# Designing a minibinder against Vibrio FliE

The target was the flagellar hook-basal body complex protein FliE from Vibrio, possibly just one domain of it: MTPSLDNLIEQVTNQIEDSPLKNLMTSALTVTLDKQKSTLQELIDARNNGDLTNEEFELEILREKQIAEAEMLTWQISAKSEVQKIINKTFSTLVDTLV

The starting design was a minibinder of 92 residues: SEEEKEEFLEEARDFLREILRELLRDPSGKYRVYIHIEIRKIDSDEYFEFSFDRELNVPPNPSGSKKIYEKPLGKNWVVTITFIFEPPEEEQ

Computed backbone of the complex, before any changes:
């Protein structure tokens, strides 16, 4: 599912208006999610094979989401609301697309 | 150098992620968490820092409590990450 994560990043970031902010957000998101990709894949697999209930999966995803958001804020992105929006979109899309 | 600074920033991000994975294991509390990251060269005035805050679901802590984590970066640098736990702001 690693290639699917790259497609997700492209899909979400293509919605951002072309600007230096888009470039910074894309880099930050790519680096951040690369570090989480094996964990995210394990969670998706566990939900799909029945090892996690939907409620358990959503709790685990919330933890990963909070970690990702905090890490992206270390990239000195001045538009903190945009970080929150892109993280929310990324994780909602991941749940809708890869499950 | 700028390459060196980028490597230290990435190590600091990894350290932050490590700490957060431990803190977020128990999501029973809710706090406005202020996070300050300082990367300082030992015996020098050279450093860089940044800070931010977020509402996080972490274990219960006394209001205003502080947790400080340090890790050496190579031989000459130290990263220090400080967490301050404040009550969440009331939301409508």
């Amino acid at each position: 599912m690693t290639p699917s994560l790259d497609n997700l990043i492209e899909q979400v970031t293509n919605q951002i208006e072309d600007s230096p902010l888009k470039n910074l957000m894309t880099s930050a998101l790519t680096v951040t999610l690369d570090k989480q990709k094996s964990t995210l894949q394990e969670l998706i697999d566990a939900r799909n094979n029945g090892d996690l209930t939907n409620e358990e999966f959503e709790l685990e995803i919330l933890r990963e989401k909070q970690i990702a958001e905090a890490e992206m804020l270390t990239w000195q992105i001045s538009a903190k609301s945009e970080v929150q929006k892109i993280i929310n979109k990324t994780f909602s899309t991941l749940v809708d697309t890869l499950v | 150098s700028e390459e060196e600074k980028e490597e230290f920033l990435e190590e600091a991000r990894d350290f932050l992620r490590e700490i957060l994975r431990e803190l977020l294991r128990d999501p029973s509390g809710k706090y406005r968490v202020y996070i300050h990251i300082e990367i300082r060269k030992i015996d020098s005035d050279e450093y860089f820092e940044f800070s931010f805050d977020r509402e996080l679901n972490v274990p219960p802590n006394p209001s205003g409590s502080k947790k400080i984590y340090e890790k050496p970066l190579g031989k000459n640098w130290v990263v220090t990450i400080t967490f301050i736990f404040e009550p969440p702001e009331e939301e409508q």

The site was largely helical. Its middle offered the mostly nonpolar surface of target Ile67, Ala70, Leu73 and Thr74, bordered by target Lys35, Arg63, Glu64, Gln66, Glu69 and Glu71. The binder's first helix laid leucines against target Ile67 and paired charged side chains with the border, while its second strand ran alongside, from target Thr74 to Gln66. All structures and effects described here came from computation, not from experiment.

Each round made substitutions in the incumbent, the best binder so far. Residues belong to the binder unless marked as the target's.

Round 1. Changing leucine 20 to asparagine and phenylalanine 52 to lysine was predicted to be highly deleterious. Leu20, on the first helix, had rested against target Ile67, and Phe52, on the second strand, had covered target Ala70, Leu73 and Thr74. The variant could not be placed reliably on the target, so its contacts were unknown. Polar and charged groups probably suited this surface poorly, since burying them means stripping away their water.

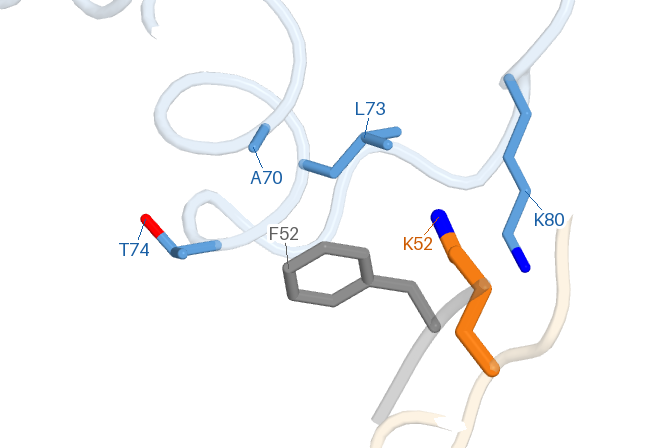
Phenylalanine 52 to lysine, overlaid on the earlier pose near target Ala70, Leu73, Thr74 and Lys80, with the old side chain gray, the new one orange and target residues blue. Dashes in these pictures mark polar contacts in a single prediction; the description keeps to bonds found in a majority of the models.

Round 2. With leucine 24 to valine and asparagine 57 to serine, the design ranked lower. On the first helix, Val24 kept leucine's contacts with target Arg63 and Ile67 and added packing against target Arg63 and Gln66. On the second strand, the hydrogen bond from the Asn57 side chain to target Gln66 gave way to one from the backbone. Serine may have been too short to replace the amide, though either substitution could have been responsible.

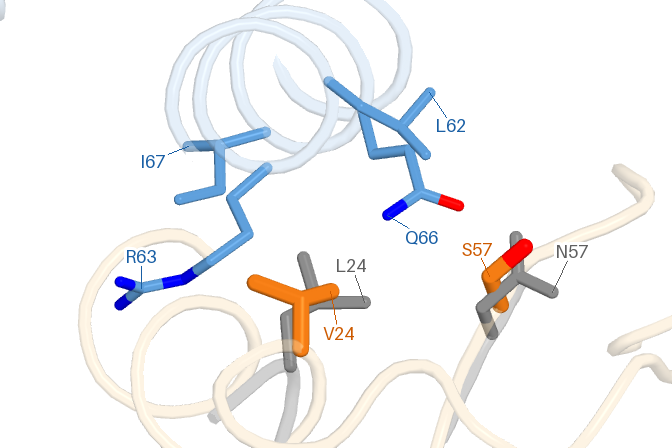
Leucine 24 to valine and asparagine 57 to serine, with target Leu62, Arg63, Gln66 and Ile67.

Round 3. Proline 27 to isoleucine, together with glutamate 55 to leucine, was predicted to be neutral. In a loop, Ile27 settled against target Leu59, which proline had only grazed. Position 55, on the second strand, just brushed target Gln66 with either side chain, and Arg54 lost its packing on target Leu73. Extra hydrophobicity at the margins seemed to offer little, and the starting design remained the incumbent.

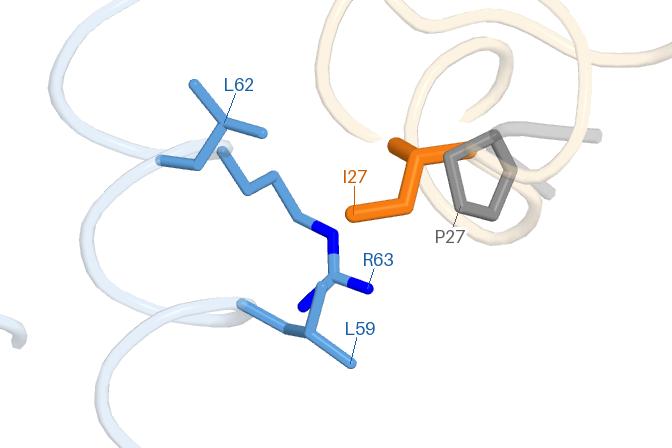
Proline 27 to isoleucine, beside target Leu59, Leu62 and Arg63.

Round 4. The substitutions tyrosine 31 to alanine and phenylalanine 50 to valine raised predicted affinity, and both were carried forward. Position 31, on the first strand, had no lasting target contact before or after. On the second strand, Val50 lay against target Thr74 as the ring had, and Asn57 gained packing against target Gln66. Valine's preference for strands may have helped, but the contacts did not clearly explain the gain.

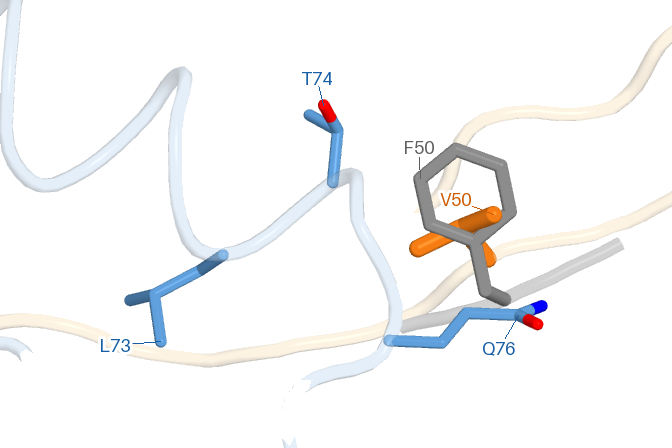
Phenylalanine 50 to valine, near target Leu73, Thr74 and Gln76.

Round 5. A variant carrying arginine 17 to alanine and leucine 20 to valine ranked far lower. Both original helix residues had leaned on target Ile67, and Arg17 had also lain along target Lys35 and hydrogen-bonded to its backbone. No trustworthy model of the new complex emerged. Shortening side chains on neighboring turns plausibly removed much of the cover over target Ile67; arginine's long stem can serve as packing material, much as leucine does.

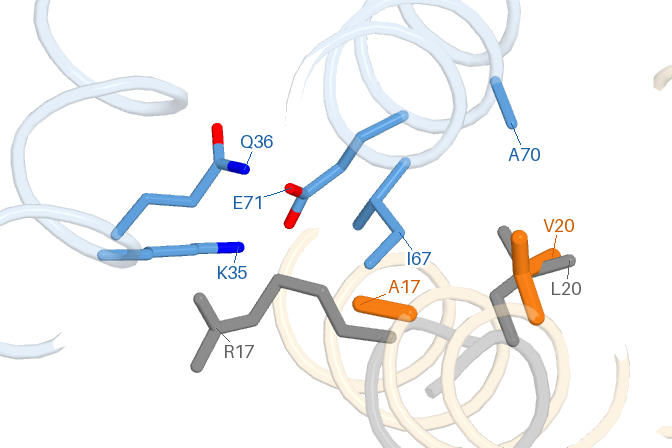
Arginine 17 to alanine and leucine 20 to valine, with target Lys35, Ile67, Ala70 and Glu71.

Round 6. Leucine 16 to phenylalanine and arginine 54 to valine gave what was expected to be a much stronger binder, and it became the incumbent. From the first helix, Phe16 packed against target Ala70 and Thr74, which leucine had scarcely reached. On the second strand, Val54 traded a salt bridge with target Glu69 for packing there, while retaining contact with target Leu73. The Asp53 backbone also gained a hydrogen bond to target Lys80. Better filling of the nonpolar middle was a likely cause, though neither substitution was tested alone.

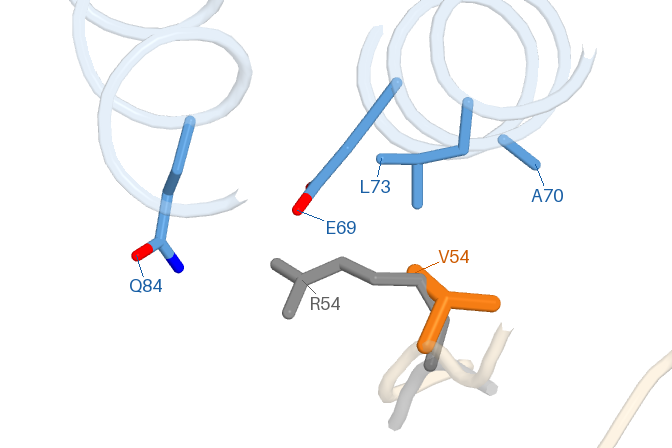
Arginine 54 to valine, with target Glu69, Ala70, Leu73 and Gln84.

Round 7. Serine 28 to aspartate plus phenylalanine 48 to tyrosine was predicted to be beneficial, and both joined the incumbent. Neither position, in a loop and the second strand respectively, touched the target consistently in either form. Elsewhere, the Leu24 backbone gained a hydrogen bond to target Arg63, and Arg21 no longer sat close to that residue's like charge. The benefit was presumably indirect.

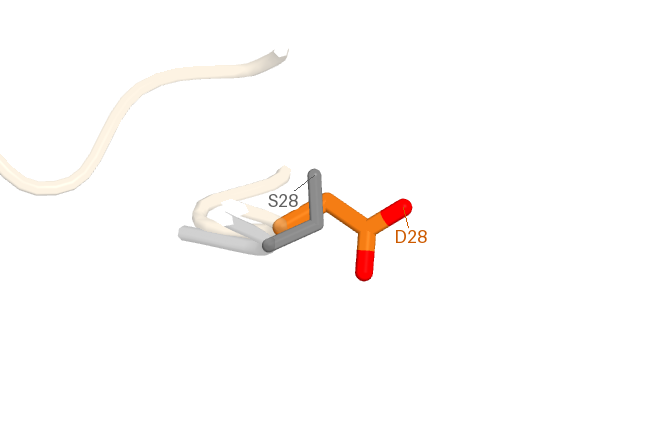
Serine 28 to aspartate, with no target residue near enough to draw.

Round 8. Changing serine 51 to asparagine and aspartate 53 to glutamate left predicted affinity about the same, so neither was kept. Both lay on the second strand, where position 51 stayed clear of the target. Glu53 preserved aspartate's salt bridge to target Lys80 but lost the backbone hydrogen bond. The longer acid appeared tolerable here, with the charge pair intact.

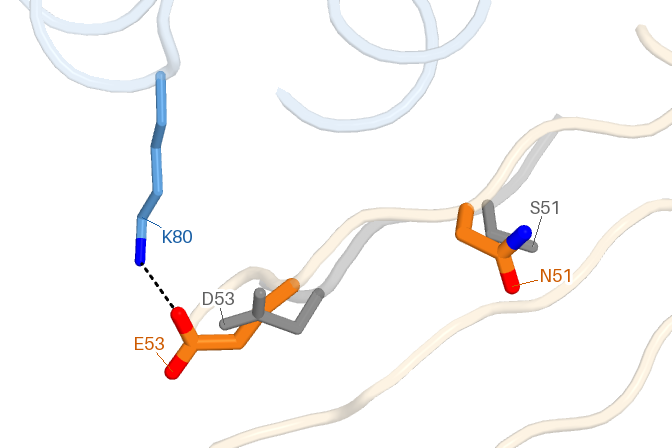
Aspartate 53 to glutamate and serine 51 to asparagine, with target Lys80.

Round 9. Isoleucine 37 to phenylalanine, paired with asparagine 57 to valine, was expected to hurt greatly. From the first strand, Phe37 reached target Thr74 and Ile77, whereas isoleucine had only skimmed the threonine. However, Arg13 lost its hydrogen bond to target Thr74 and Val50 lost its packing there, suggesting that the ring displaced useful neighbors. Val57 touched target Leu62 but could not supply asparagine's side-chain hydrogen bond to target Gln66.

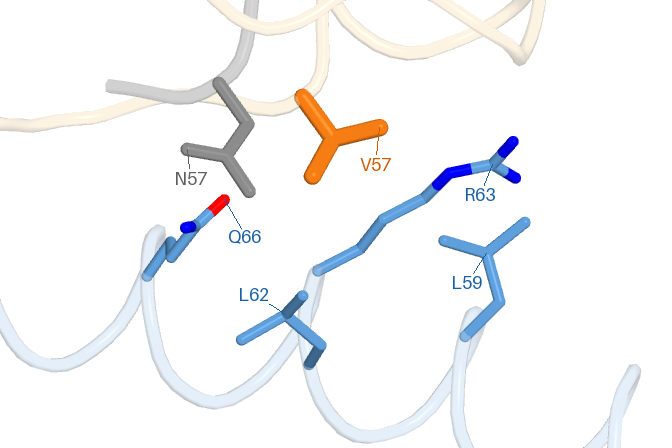
Asparagine 57 to valine, among target Leu59, Leu62, Arg63 and Gln66.

Round 10. Combining proline 27 to isoleucine with isoleucine 37 to phenylalanine sent the design far down the ranking. The loop contact at position 27 shifted from target Leu59 to Arg63. Phe37 again met target Thr74 and Ile77, while Val50 left target Thr74 and Asp53 lost its salt bridge. Since Ile27 had been tolerated in round 3, albeit in another background, the ring was the likelier cause.

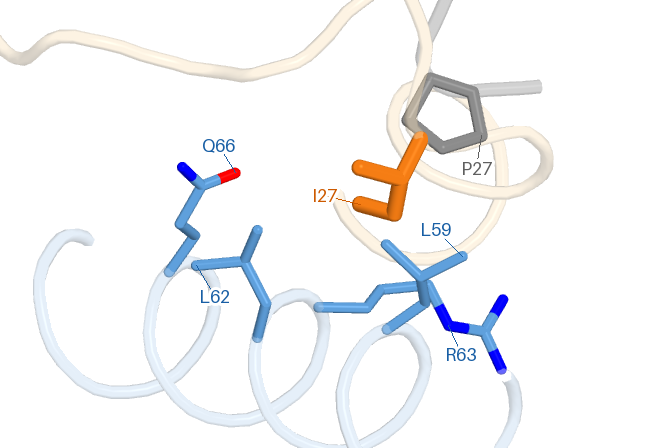
Proline 27 to isoleucine, with target Leu59, Leu62, Arg63 and Gln66.

Round 11. For isoleucine 37 to phenylalanine with aspartate 53 to glutamate, predicted affinity was much lower. Phe37 made the same new contacts, but the second strand loosened: Val50 parted from target Thr74, Val54 parted from target Leu73, and Glu53 had no stable partner. All three Phe37 variants had thus gained contact with target Ile77 while giving up strand contacts, apparently a poor trade.

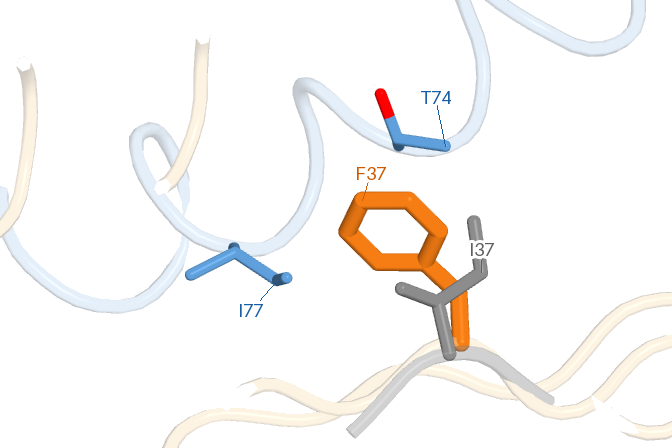
Isoleucine 37 to phenylalanine near target Thr74 and Ile77, with the old binder overlaid on the new pose.

Round 12. Glycine 29 to alanine and asparagine 57 to valine produced what was expected to be a weaker binder. Position 29, on the first strand, remained out of steady contact. Val57 kept the packing and backbone hydrogen bond with target Gln66 but lacked the side-chain bond, and Leu24 lost contacts with target Arg63 and Ile67. The missing amide fitted the earlier results, although replacing a flexible glycine could also have strained the binder.

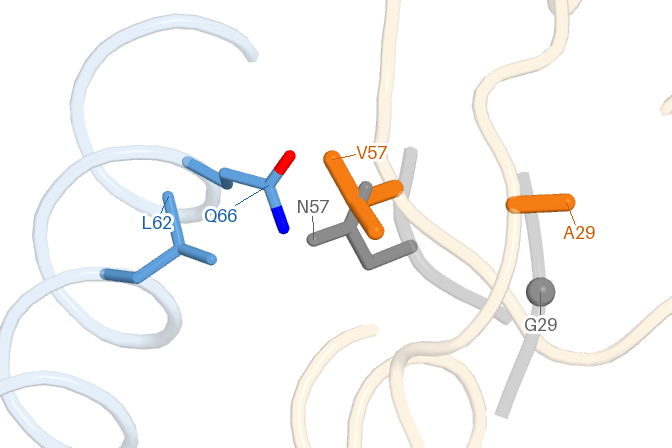
Asparagine 57 to valine and glycine 29 to alanine, with target Leu62 and Gln66.

Round 13. The pairing of isoleucine 19 to valine and aspartate 53 to glutamate was predicted to be strongly deleterious. Neither side chain at position 19, on the first helix, engaged the target. Glu53 lost both of aspartate's links to target Lys80, and Val50 came away from target Thr74. Because Glu53 had been tolerated in round 8, the smaller Val19 may have altered the binder's own packing, something these contacts could not establish.

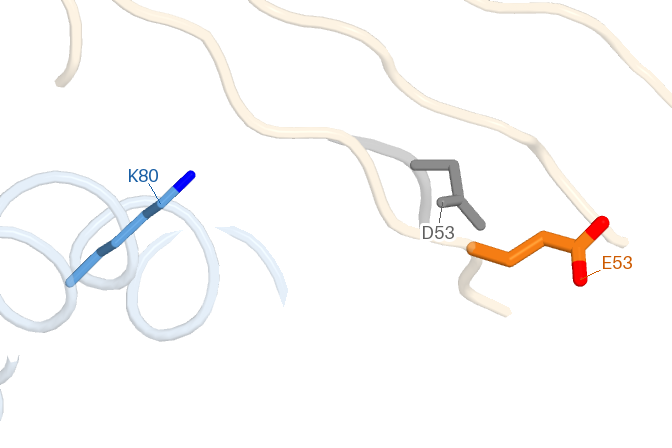
Aspartate 53 to glutamate, with target Lys80.

Round 14. With phenylalanine 16 to tyrosine and phenylalanine 52 to tryptophan, the variant ranked far below the incumbent. Tyr16 retained packing on target Ala70 and Thr74, added target Glu71, and hydrogen-bonded to the backbone of target Ala70. Trp52 still covered target Leu73 and Thr74, but Val50 lost its hold on the latter. Crowding by the larger rings, or the cost of burying their polar groups, may have outweighed the added contacts.

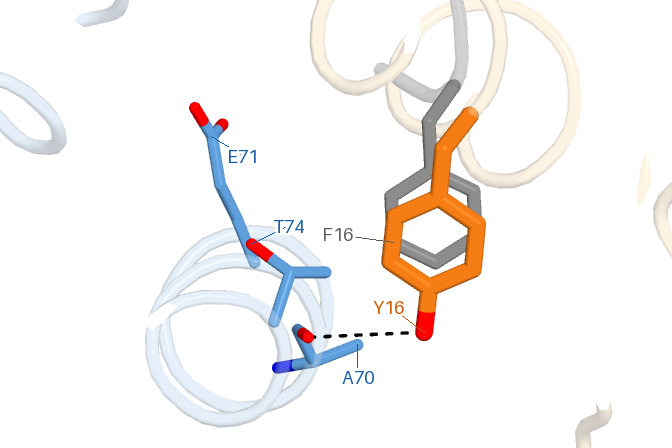
Phenylalanine 16 to tyrosine, beside target Ala70, Glu71 and Thr74.

Round 15. Arginine 21 to proline and phenylalanine 52 to histidine were together expected to hurt severely. Arg21 had formed a salt bridge with target Glu64 and lain against target Ile67, while Phe52 had covered target Leu73 and Thr74. The variant's placement was too uncertain to interpret. Proline lacks a backbone amide hydrogen and probably disturbed the first helix, and histidine offered a more polar ring to a nonpolar patch.

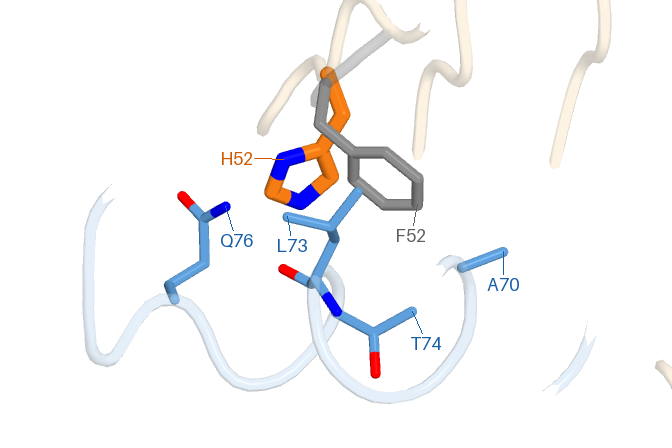
Phenylalanine 52 to histidine, overlaid on the earlier pose near target Ala70, Leu73, Thr74 and Gln76.

Round 16. After the substitutions phenylalanine 52 to valine and asparagine 57 to glutamine, predicted affinity fell sharply. Val52 still reached target Leu73 and Thr74, though with less surface to offer. Gln57 touched target Leu62 and kept only the backbone bond to target Gln66. On the helix, Arg13 lost its contacts with target Thr74 and Asp14 its salt bridge to target Lys35, suggesting that changes in the strand had spread across the interface.

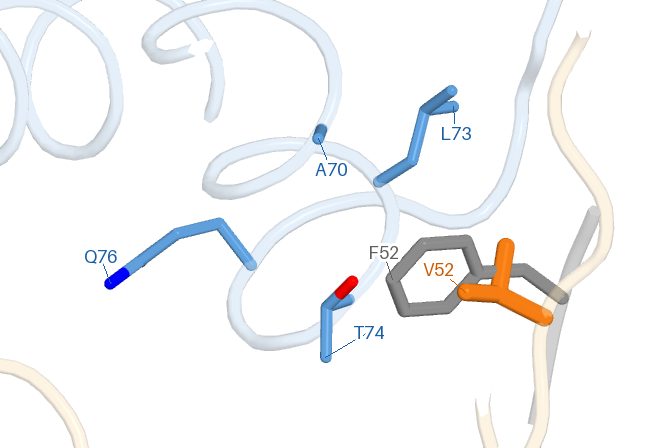
Phenylalanine 52 to valine, with target Ala70, Leu73, Thr74 and Gln76.

Round 17. A design with arginine 13 to asparagine and asparagine 57 to glutamine was expected to bind far more weakly. From the first helix, Arg13 had stretched across target Glu71, Thr74 and Trp75 and hydrogen-bonded to the threonine. The shorter Asn13 packed and bonded only with target Glu71. Gln57 again failed to make the side-chain bond to target Gln66. Side-chain length seemed to matter at both positions, although their effects could not be separated.

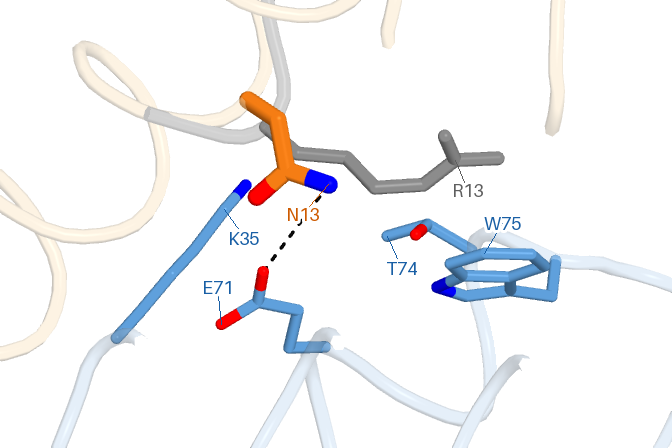
Arginine 13 to asparagine, near target Lys35, Glu71, Thr74 and Trp75.

Round 18. Phenylalanine 52 to tyrosine, alongside aspartate 53 to glutamate, ranked much lower. Tyr52 stayed on target Leu73 and hydrogen-bonded to the backbone of target Ala70, but no longer packed against target Thr74. Glu53 disengaged from target Lys80, and Leu24 from target Ile67. Accommodating the hydroxyl may have shifted the binder at the expense of these contacts, though glutamate could have contributed.

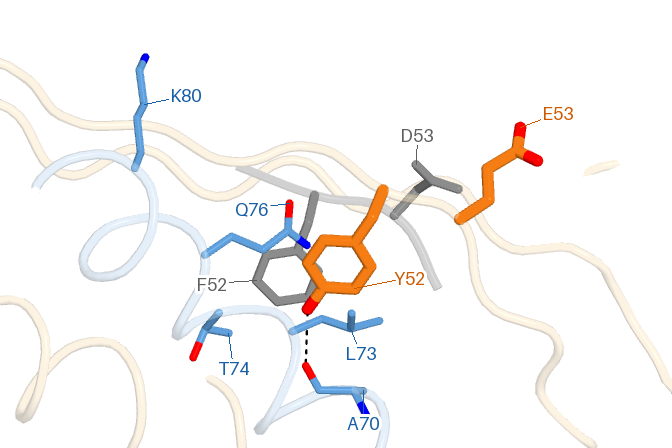
Phenylalanine 52 to tyrosine and aspartate 53 to glutamate, with target Ala70, Leu73, Thr74 and Lys80.

The best design overall was the incumbent from round 7, which ranked far higher than the start and had a confidently predicted interface. It combined Phe16, Asp28, Ala31, Tyr48, Val50 and Val54 in this sequence: SEEEKEEFLEEARDFFREILRELLRDPDGKARVYIHIEIRKIDSDEYYEVSFDVELNVPPNPSGSKKIYEKPLGKNWVVTITFIFEPPEEEQ

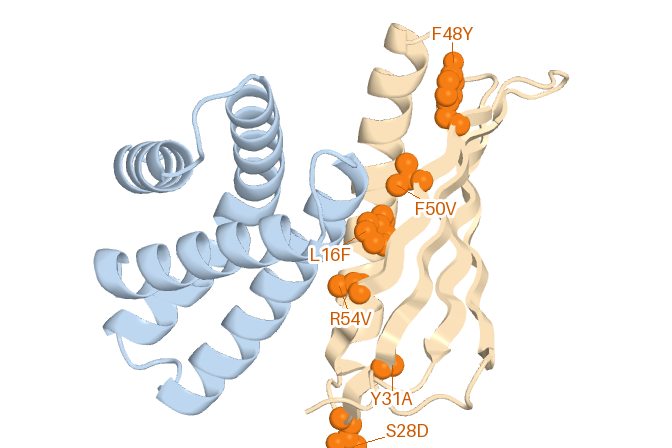
The whole final complex, with the target pale blue, the binder pale orange and the side chains that differ from the start as orange spheres.

Against this target, the predictions favored a nonpolar center of closely matched size: phenylalanine at 16 over target Ala70 and Thr74, phenylalanine at 52 over target Leu73 and Thr74, compact valines at 50 and 54, and leucines at 20 and 24 against target Ile67. Around it, the favored design had long arginines at 13, 17 and 21, which combined packing with polar links to target Thr74, Glu71 and Glu64 respectively. Asp14 and Asp53 paired with target Lys35 and Lys80, and Asn57 held target Gln66 through both side chain and backbone.

The predictions disfavored variants with phenylalanine at 37, shorter side chains at 13, 17 or 20, proline at 21, tyrosine at 16, or any tested replacement of Phe52 or Asn57. Glutamate at 53 was tolerated only where its salt bridge survived. Since substitutions always came in pairs, these preferences remain inferences, but they pointed toward filling the nonpolar middle without displacing the contacts around target Thr74, Gln66 and Lys80.